# Fitting a nanobody to a putative N-glycosylase/DNA lyase

How does a binder cover a surface where aromatic rings, charged side chains and exposed backbone lie side by side? Burying nonpolar atoms is favorable, but polar groups that lose their water need new partners. This is the problem at a site on the putative N-glycosylase/DNA lyase from the Rhizobium/Agrobacterium group.

Target sequence: MSSVRERLERAVVTIYSDVEERAFSVPVATEERLLWKEFSCCVLSSQVPYPLAVAAADAIDREDVLLSDPSDETEERLVSILSAPLNVDGSFRRYRFPASRGRQLAAARIAISDHTGTLGNLLKTNQDPVSLRLWFVKNTLGMGPKQASMFLRNCGVSYDLAVLDRHVLEFMTRMGLCSDTQSSISTMPAYYKRETTLRYYANNLGAAVGLIDWAIWIVMRMFNKTETGSF

Starting nanobody: DVQLQASGGGSVQAGGSLRLSCVASQNISNVNLMGWYRQVPGSQRERVALIEGSSGYYAGSVEGRFTISRDNAKNSIYLQMNNLKPEDSAVYYCRARFSSNYWGQGTQVTVSS

Modelled complex:
Amino acid sequence: MSSVRERLERAVVTIYSDVEERAFSVPVATEERLLWKEFSCCVLSSQVPYPLAVAAADAIDREDVLLSDPSDETEERLVSILSAPLNVDGSFRRYRFPASRGRQLAAARIAISDHTGTLGNLLKTNQDPVSLRLWFVKNTLGMGPKQASMFLRNCGVSYDLAVLDRHVLEFMTRMGLCSDTQSSISTMPAYYKRETTLRYYANNLGAAVGLIDWAIWIVMRMFNKTETGSF
Amino acid sequence: DVQLQASGGGSVQAGGSLRLSCVASQNISNVNLMGWYRQVPGSQRERVALIEGSSGYYAGSVEGRFTISRDNAKNSIYLQMNNLKPEDSAVYYCRARFSSNYWGQGTQVTVSS
Repeated sequence: MSSVRERLERAVVTIYSDVEERAFSVPVATEERLLWKEFSCCVLSSQVPYPLAVAAADAIDREDVLLSDPSDETEERLVSILSAPLNVDGSFRRYRFPASRGRQLAAARIAISDHTGTLGNLLKTNQDPVSLRLWFVKNTLGMGPKQASMFLRNCGVSYDLAVLDRHVLEFMTRMGLCSDTQSSISTMPAYYKRETTLRYYANNLGAAVGLIDWAIWIVMRMFNKTETGSF
Repeated sequence: DVQLQASGGGSVQAGGSLRLSCVASQNISNVNLMGWYRQVPGSQRERVALIEGSSGYYAGSVEGRFTISRDNAKNSIYLQMNNLKPEDSAVYYCRARFSSNYWGQGTQVTVSS
């Protein structure tokens, strides 16, 4: 029987071609509404299941809060929307962090307004994805290294940044690429170091790091479900 | 609508070199995902090289022999192919993602023993 490492790597290589095809097939997001929906989803997904974060971002988008000029009511409106029950696939769920995430999004909206006016303008004026990620991490509350990397990948801006979520970090440990068992990395120096390790792995497979981490994420979610089940 | 014009194919002896070119009908400065693929009759099209921004990624079978590059001023991407082998014989297609995915028409590469 193939080793777990061999099985995981084969699955990643198999999934990678589908992920690469998907990256070519999905348009680069340029419309401000779509950019703010994705941005808010990335902020809202911190310590929250992704479907709930998507529902929260959709609720904010329906109210046009982030597309409107910022005001002293912006934070209160965001908190109010996030505090109401959210429809997640027909079930109503409560968002866990309405006060802190409402504050973070309101602050981010102001930071964008004060800098380039719009997310679209920011993404046009900076072509270096590493520098652009650092700007988000330094200047927008709620955007850690992972969230900023995910935003840029999901918008189609860059596939040269890794999204180091807990599934990807677990894969790296299981493959012997690192010795520690971190579930998240919050500082840019530590994030760069781990990202560099994954990039070397990706290069050996001929893959862009931002695309192979997506394949890894898919595989590790499936692996973790089947590891606890009977064969 | 975007057009990609591939050129630079031809016949060459094993060990030789070719440079493929792909010219886009629109500005590529903001295009961050482009590549070269190849197809042998009866097989699926396979990725040879991918360029993301300025970073190149290569299939294992061409690593160290092929180099993908871009020249934004000429709206062009290139594939420099060195130390060619008979198994490199294929139709080569360029690909670019603008607002949507586009393919070039292909250029034939034939490597003789």

Every structure and outcome here is a model's prediction, untested by experiment. Numbering runs sequentially along each chain, not by an antibody scheme. Target residues are labelled as such; all others belong to the binder, whose variable loops are CDR1, CDR2 and CDR3. Each step modifies the template, the best design so far, and is compared with it.

## Step 1: N30R and S99W

What do N30R and S99W do to the interaction with the target?

Prediction: They loosen it greatly. In CDR1, N30 has no steady partner, whereas R30 rests against target K124, possibly bringing positive charges too close. In CDR3, W99 only grazes target P27, as serine does. Neither swap can be blamed alone, and both are dropped.

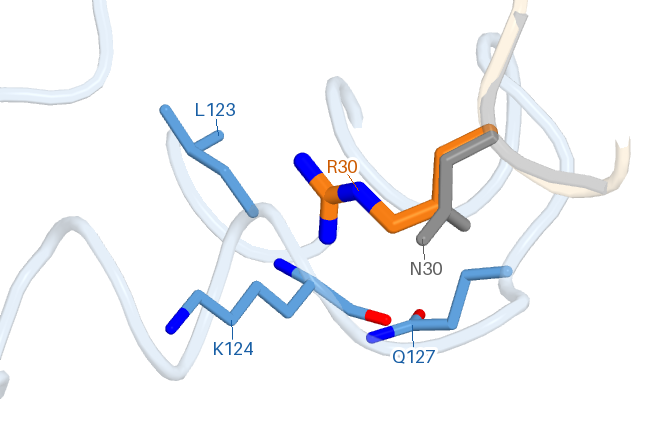
N30R beside target L123, K124 and Q127, with the old side chain gray, the new one orange and target residues blue. These views use one predicted model apiece and draw its polar contacts as dashes; the text counts only contacts that most of the models share.

## Step 2: N101I

Briefly: N101I and binding?

Prediction: The swap impairs it. Both side chains at this CDR3 position lie against target F24, and S55 gains a hydrogen bond to target D160. These contacts do not explain the decline. N101 stays.

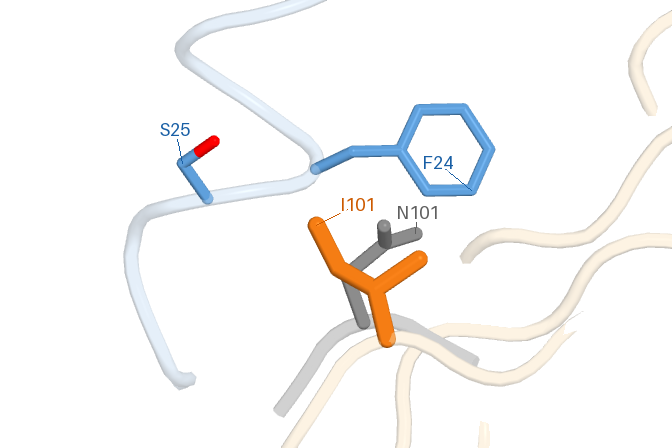
N101I beside target F24 and S25.

## Step 3: G35V

What is the impact of G35V on binding strength?

Prediction: Computed strength decreases sharply. G35 in CDR1 scarcely reaches target F24. Valine presses against that ring, but despite some gains elsewhere, L50 loses target F24 and L33 loses target A23. The added bulk probably displaces these neighbors, and the template keeps glycine.

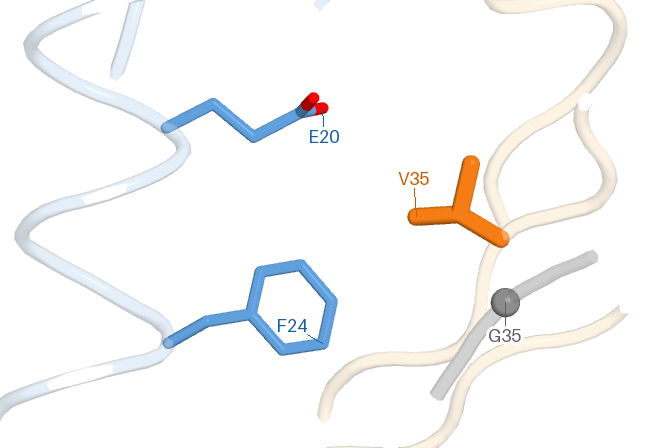
G35V with target E20 and F24.

## Step 4: L33H and S55Y

What do L33H and S55Y do to the interaction?

Prediction: They loosen it severely. L33 in CDR1 nestles among target A23, F24 and Y159, while S55 in CDR2 brushes target D160. The variant cannot be placed reliably, so its contacts are unknown. Polar histidine may suit the nonpolar patch poorly, although the bulky tyrosine could also contribute. Neither is kept.

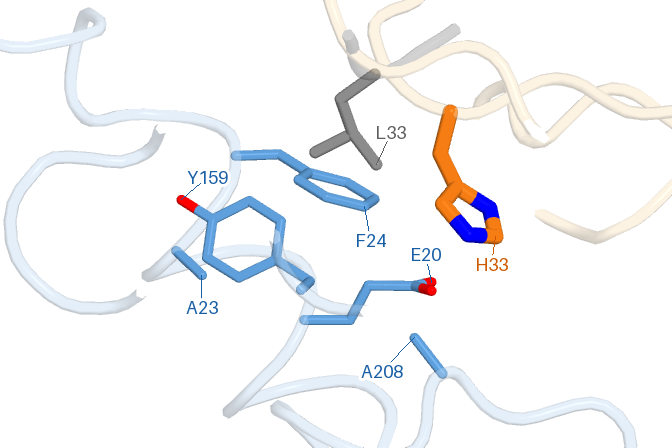
L33H with target A23, F24 and Y159.

## Step 5: L33R

Briefly: L33R and binding?

Prediction: The swap impairs it badly. Replacing this leucine alone is enough to leave the binder without a dependable pose. A charged side chain is probably hard to accommodate against target A23, F24 and Y159, so L33 remains.

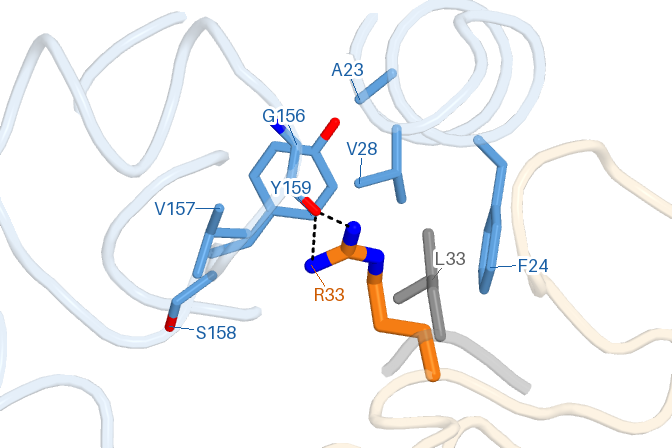
L33R with target A23, F24, V28 and Y159.

## Step 6: F98L

How does F98L affect binding strength?

Prediction: Modelled strength is essentially unaffected. Although position 98 lies in CDR3, neither side chain touches the target consistently, which likely explains the tolerance. The template retains F98.

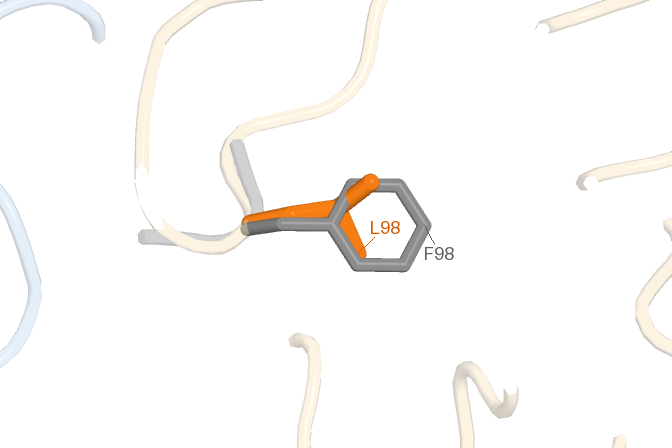
F98L, with no target residue close enough to draw.

## Step 7: R95P

What does R95P do to the interaction?

Prediction: It loosens it drastically. R95 in CDR3 forms a salt bridge with target E21 and leans on target F24. Proline has neither the charge nor the reach, and may also distort the backbone. No trustworthy arrangement of the complex emerges, and R95 stays.

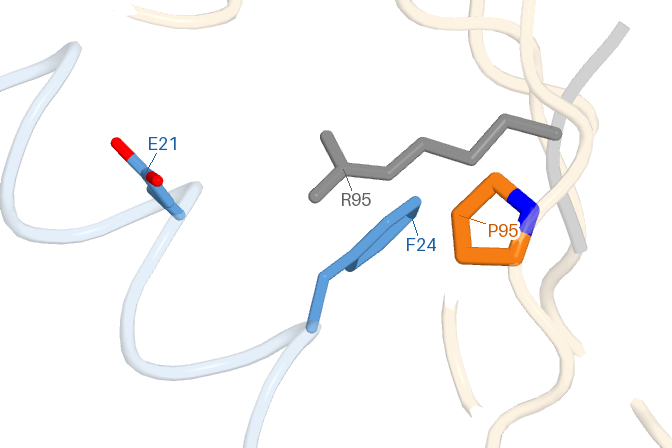
R95P beside target E21 and F24.

## Step 8: L50I and Y57V

Briefly: L50I with Y57V, and binding?

Prediction: The pair improves it. In CDR2, I50 preserves leucine's contact with target F24 and also reaches target E20. Y57 hydrogen-bonds to target D160 and covers target A207 and A208; the smaller V57 gives up that bond and settles on target G206 and A207.

E52 also no longer sits close to the like charge of target D160. Closer fit or reduced repulsion could explain the gain, but neither swap is tested alone. Both enter the template.

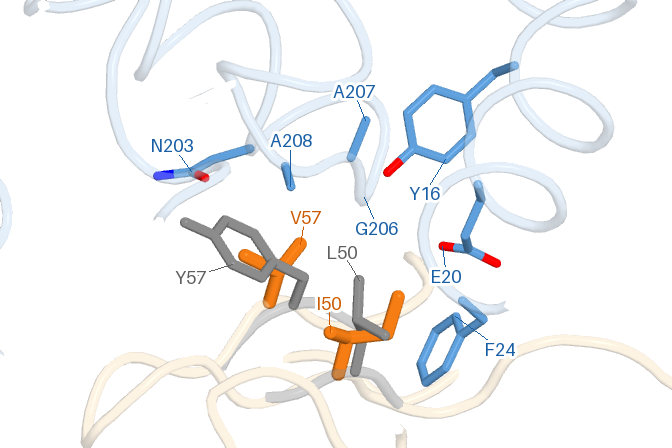
L50I and Y57V with target E20, F24, G206, A207 and A208.

## Step 9: E52L

What is the impact of E52L on binding strength?

Prediction: Expected strength increases. E52 in CDR2 hydrogen-bonds to target S158 and to the backbone of target Y159 and D160. Leucine trades those bonds for packing against target Y159, D160 and A208. Meanwhile, S55 gains a hydrogen bond to target D160, N32 leans on target V157, and R97 meets target V28.

Burying an acid beside an acidic loop plausibly costs more than its hydrogen bonds repay. L52 is carried forward.

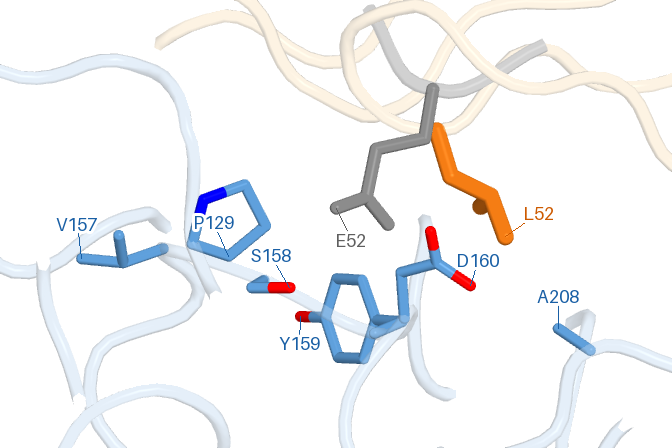
E52L with target S158, Y159, D160 and A208.

## Step 10: R95P and S99P

What do R95P and S99P do to the interaction?

Prediction: They loosen it greatly. The arginine that pairs with target E21 is gone, along with a serine that only skims target P27, and the binder's placement becomes uncertain. Given step 7, R95P probably suffices to explain this. Both swaps are discarded.

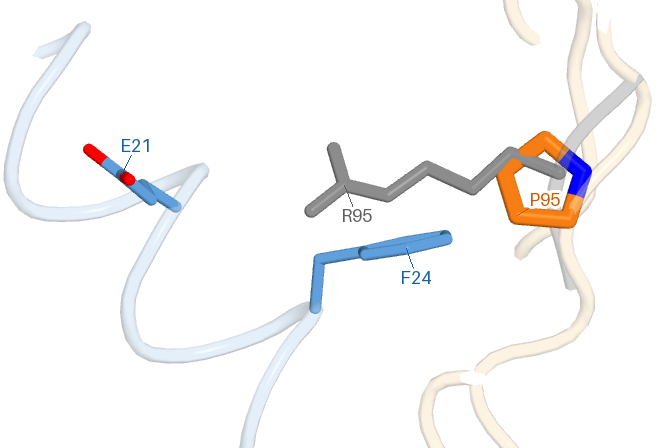
R95P with target E21 and F24.

## Step 11: R95I

Briefly: R95I and binding?

Prediction: The swap impairs it severely. Isoleucine could offer nonpolar surface to target F24 but cannot pair with target E21, and again no reliable pose results. This suggests that the trouble at position 95 goes beyond proline's backbone constraints. Arginine stays.

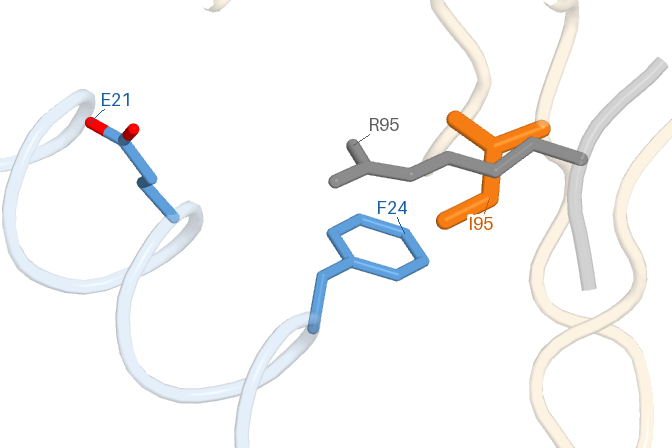
R95I beside target E21 and F24.

## Step 12: N30L

How does N30L affect binding strength?

Prediction: Computed strength increases. In this template N30 just brushes target K124, whereas leucine rests against it, plausibly using the lysine's hydrocarbon stem without adding a positive charge as arginine does. Elsewhere, S99 gains a backbone-to-backbone hydrogen bond with target V28, while R97 loses its bond to the backbone of target V26. L30 joins the template.

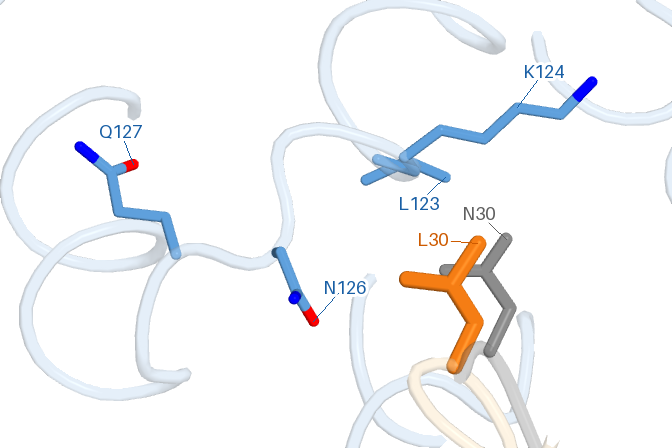
N30L with target L123, K124, N126 and Q127.

## Step 13: Y58K

What does Y58K do to the interaction?

Prediction: It loosens it. Y58 in CDR2 makes only glancing contact with target G206, and lysine finds no steady partner. N32 gains a hydrogen bond to the backbone of target G156, but framework R47 loses its bond to that of target G206. L52 also parts from target D160, and R97 stops leaning on target Y159. The tyrosine may help position its neighbors, and it is retained.

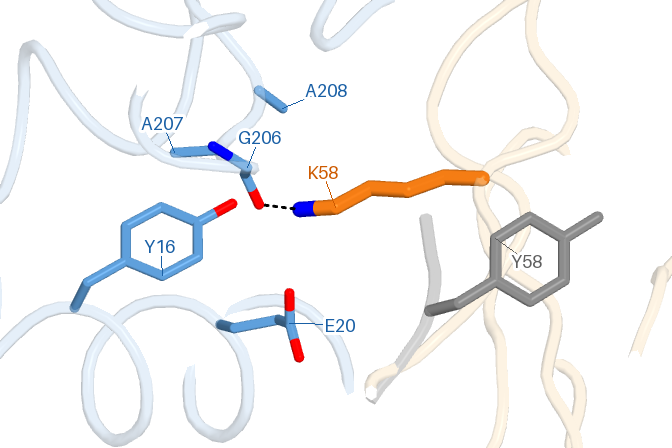
Y58K near target G206, A207 and A208, with the old binder laid onto the new pose.

## Step 14: N101G

Briefly: N101G and binding?

Prediction: The swap impairs it greatly. N101 now only grazes target F24. Glycine forms a backbone-to-backbone hydrogen bond with that residue, and framework Y37 and R47 gain contacts, but I50 loses its hold on target F24. That loss, or a more flexible CDR3, may outweigh the gains. The template is unchanged.

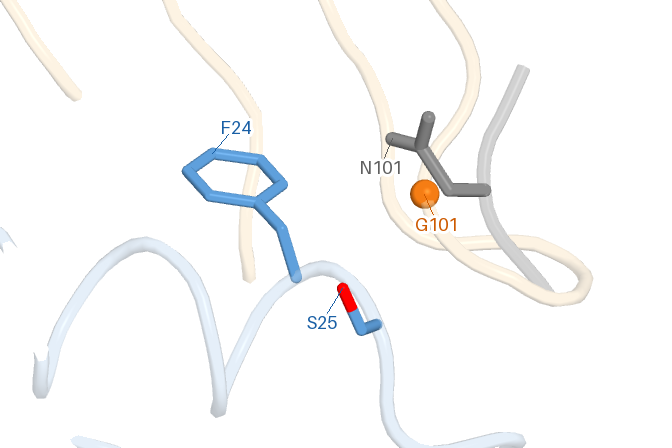
N101G beside target F24 and S25.

## Step 15: S29T and R95Y

What is the impact of S29T and R95Y on binding strength?

Prediction: Modelled strength falls steeply. S29 in CDR1 hardly meets target N126, whereas R95 engages target E21 and F24. The variant has no credible pose. Earlier swaps make the loss of arginine the likelier cause, though S29T is not tested separately. Neither is adopted.

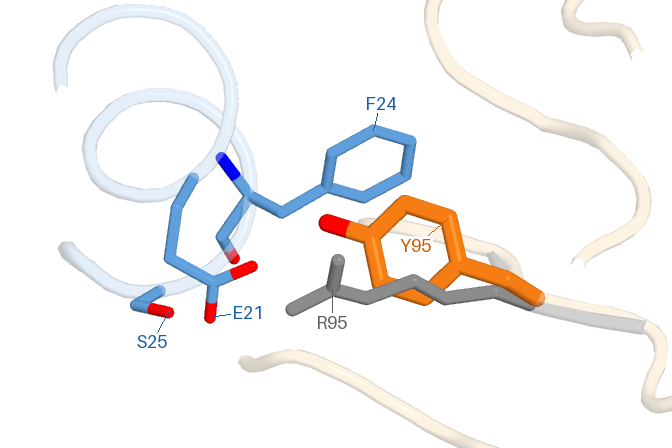
R95Y near target E21, F24 and S25, with the variant laid onto the earlier design's pose.

## Step 16: L52S

What does L52S do to the interaction?

Prediction: Nothing notable; the interaction holds. Serine gives up leucine's contacts with target D160 and A208, but still touches target Y159 and hydrogen-bonds to its backbone. Since such different neutral residues perform alike, the gain in step 9 probably owes more to removing glutamate than to adding nonpolar surface. The template keeps L52.

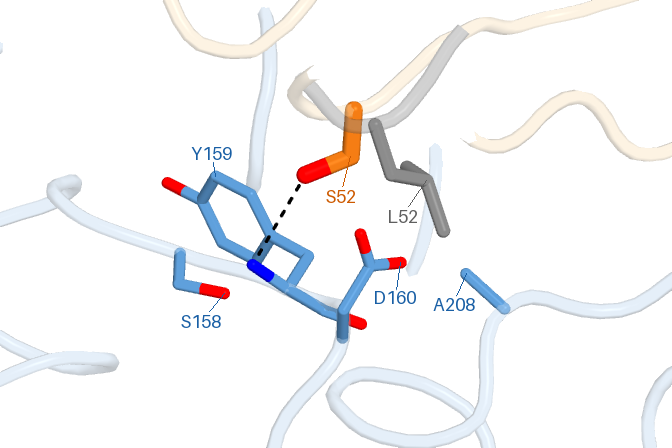
L52S with target S158, Y159, D160 and A208.

## Step 17: R95M

Briefly: R95M and binding?

Prediction: The swap impairs it heavily. Methionine is long and flexible but uncharged, and keeps neither the salt bridge to target E21 nor steady contact with target F24. R97 and N101 find new hydrogen bonds to the target backbone, while N32, L33 and R97 each lose some packing. Arginine's charge appears to anchor the surrounding interface, and R95 stays.

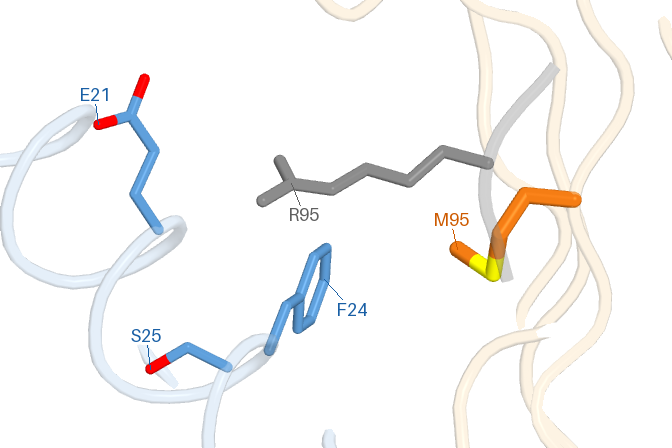
R95M beside target E21, F24 and S25.

## The resulting design

The best design carries N30L, L50I, E52L and Y57V. It has a confidently modelled interface and is predicted to bind far better than the starting nanobody.

Final sequence: DVQLQASGGGSVQAGGSLRLSCVASQNISLVNLMGWYRQVPGSQRERVAIILGSSGVYAGSVEGRFTISRDNAKNSIYLQMNNLKPEDSAVYYCRARFSSNYWGQGTQVTVSS

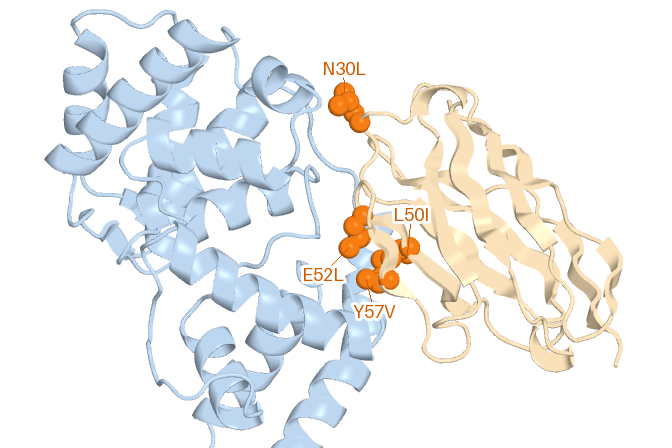
The whole final complex, with the target pale blue, the binder pale orange and side chains that differ from the start as orange spheres.

## What this target wants from a binder

The predictions favor an interface built around target F24 and Y159. Position 95 calls for arginine, which touches target F24 while pairing with target E21, and position 33 for a nonpolar residue such as leucine. I50 and R97 add to the packing around these rings. Framework R47 pairs with target E20 and N32 bonds to target backbone, though neither these positions nor R97 is varied.

Near target D160, the predictions favor a neutral residue at 52, either leucine or serine. They also favor leucine at 30 against target K124, and isoleucine at 50 together with valine at 57.

The swaps to avoid are those that replace R95, put a positive charge at 33, crowd position 35 with valine, exchange Y58 for lysine, or turn N101 into isoleucine or glycine. A new contact appears to be worth little if it disturbs the existing fit around the target's aromatic patch.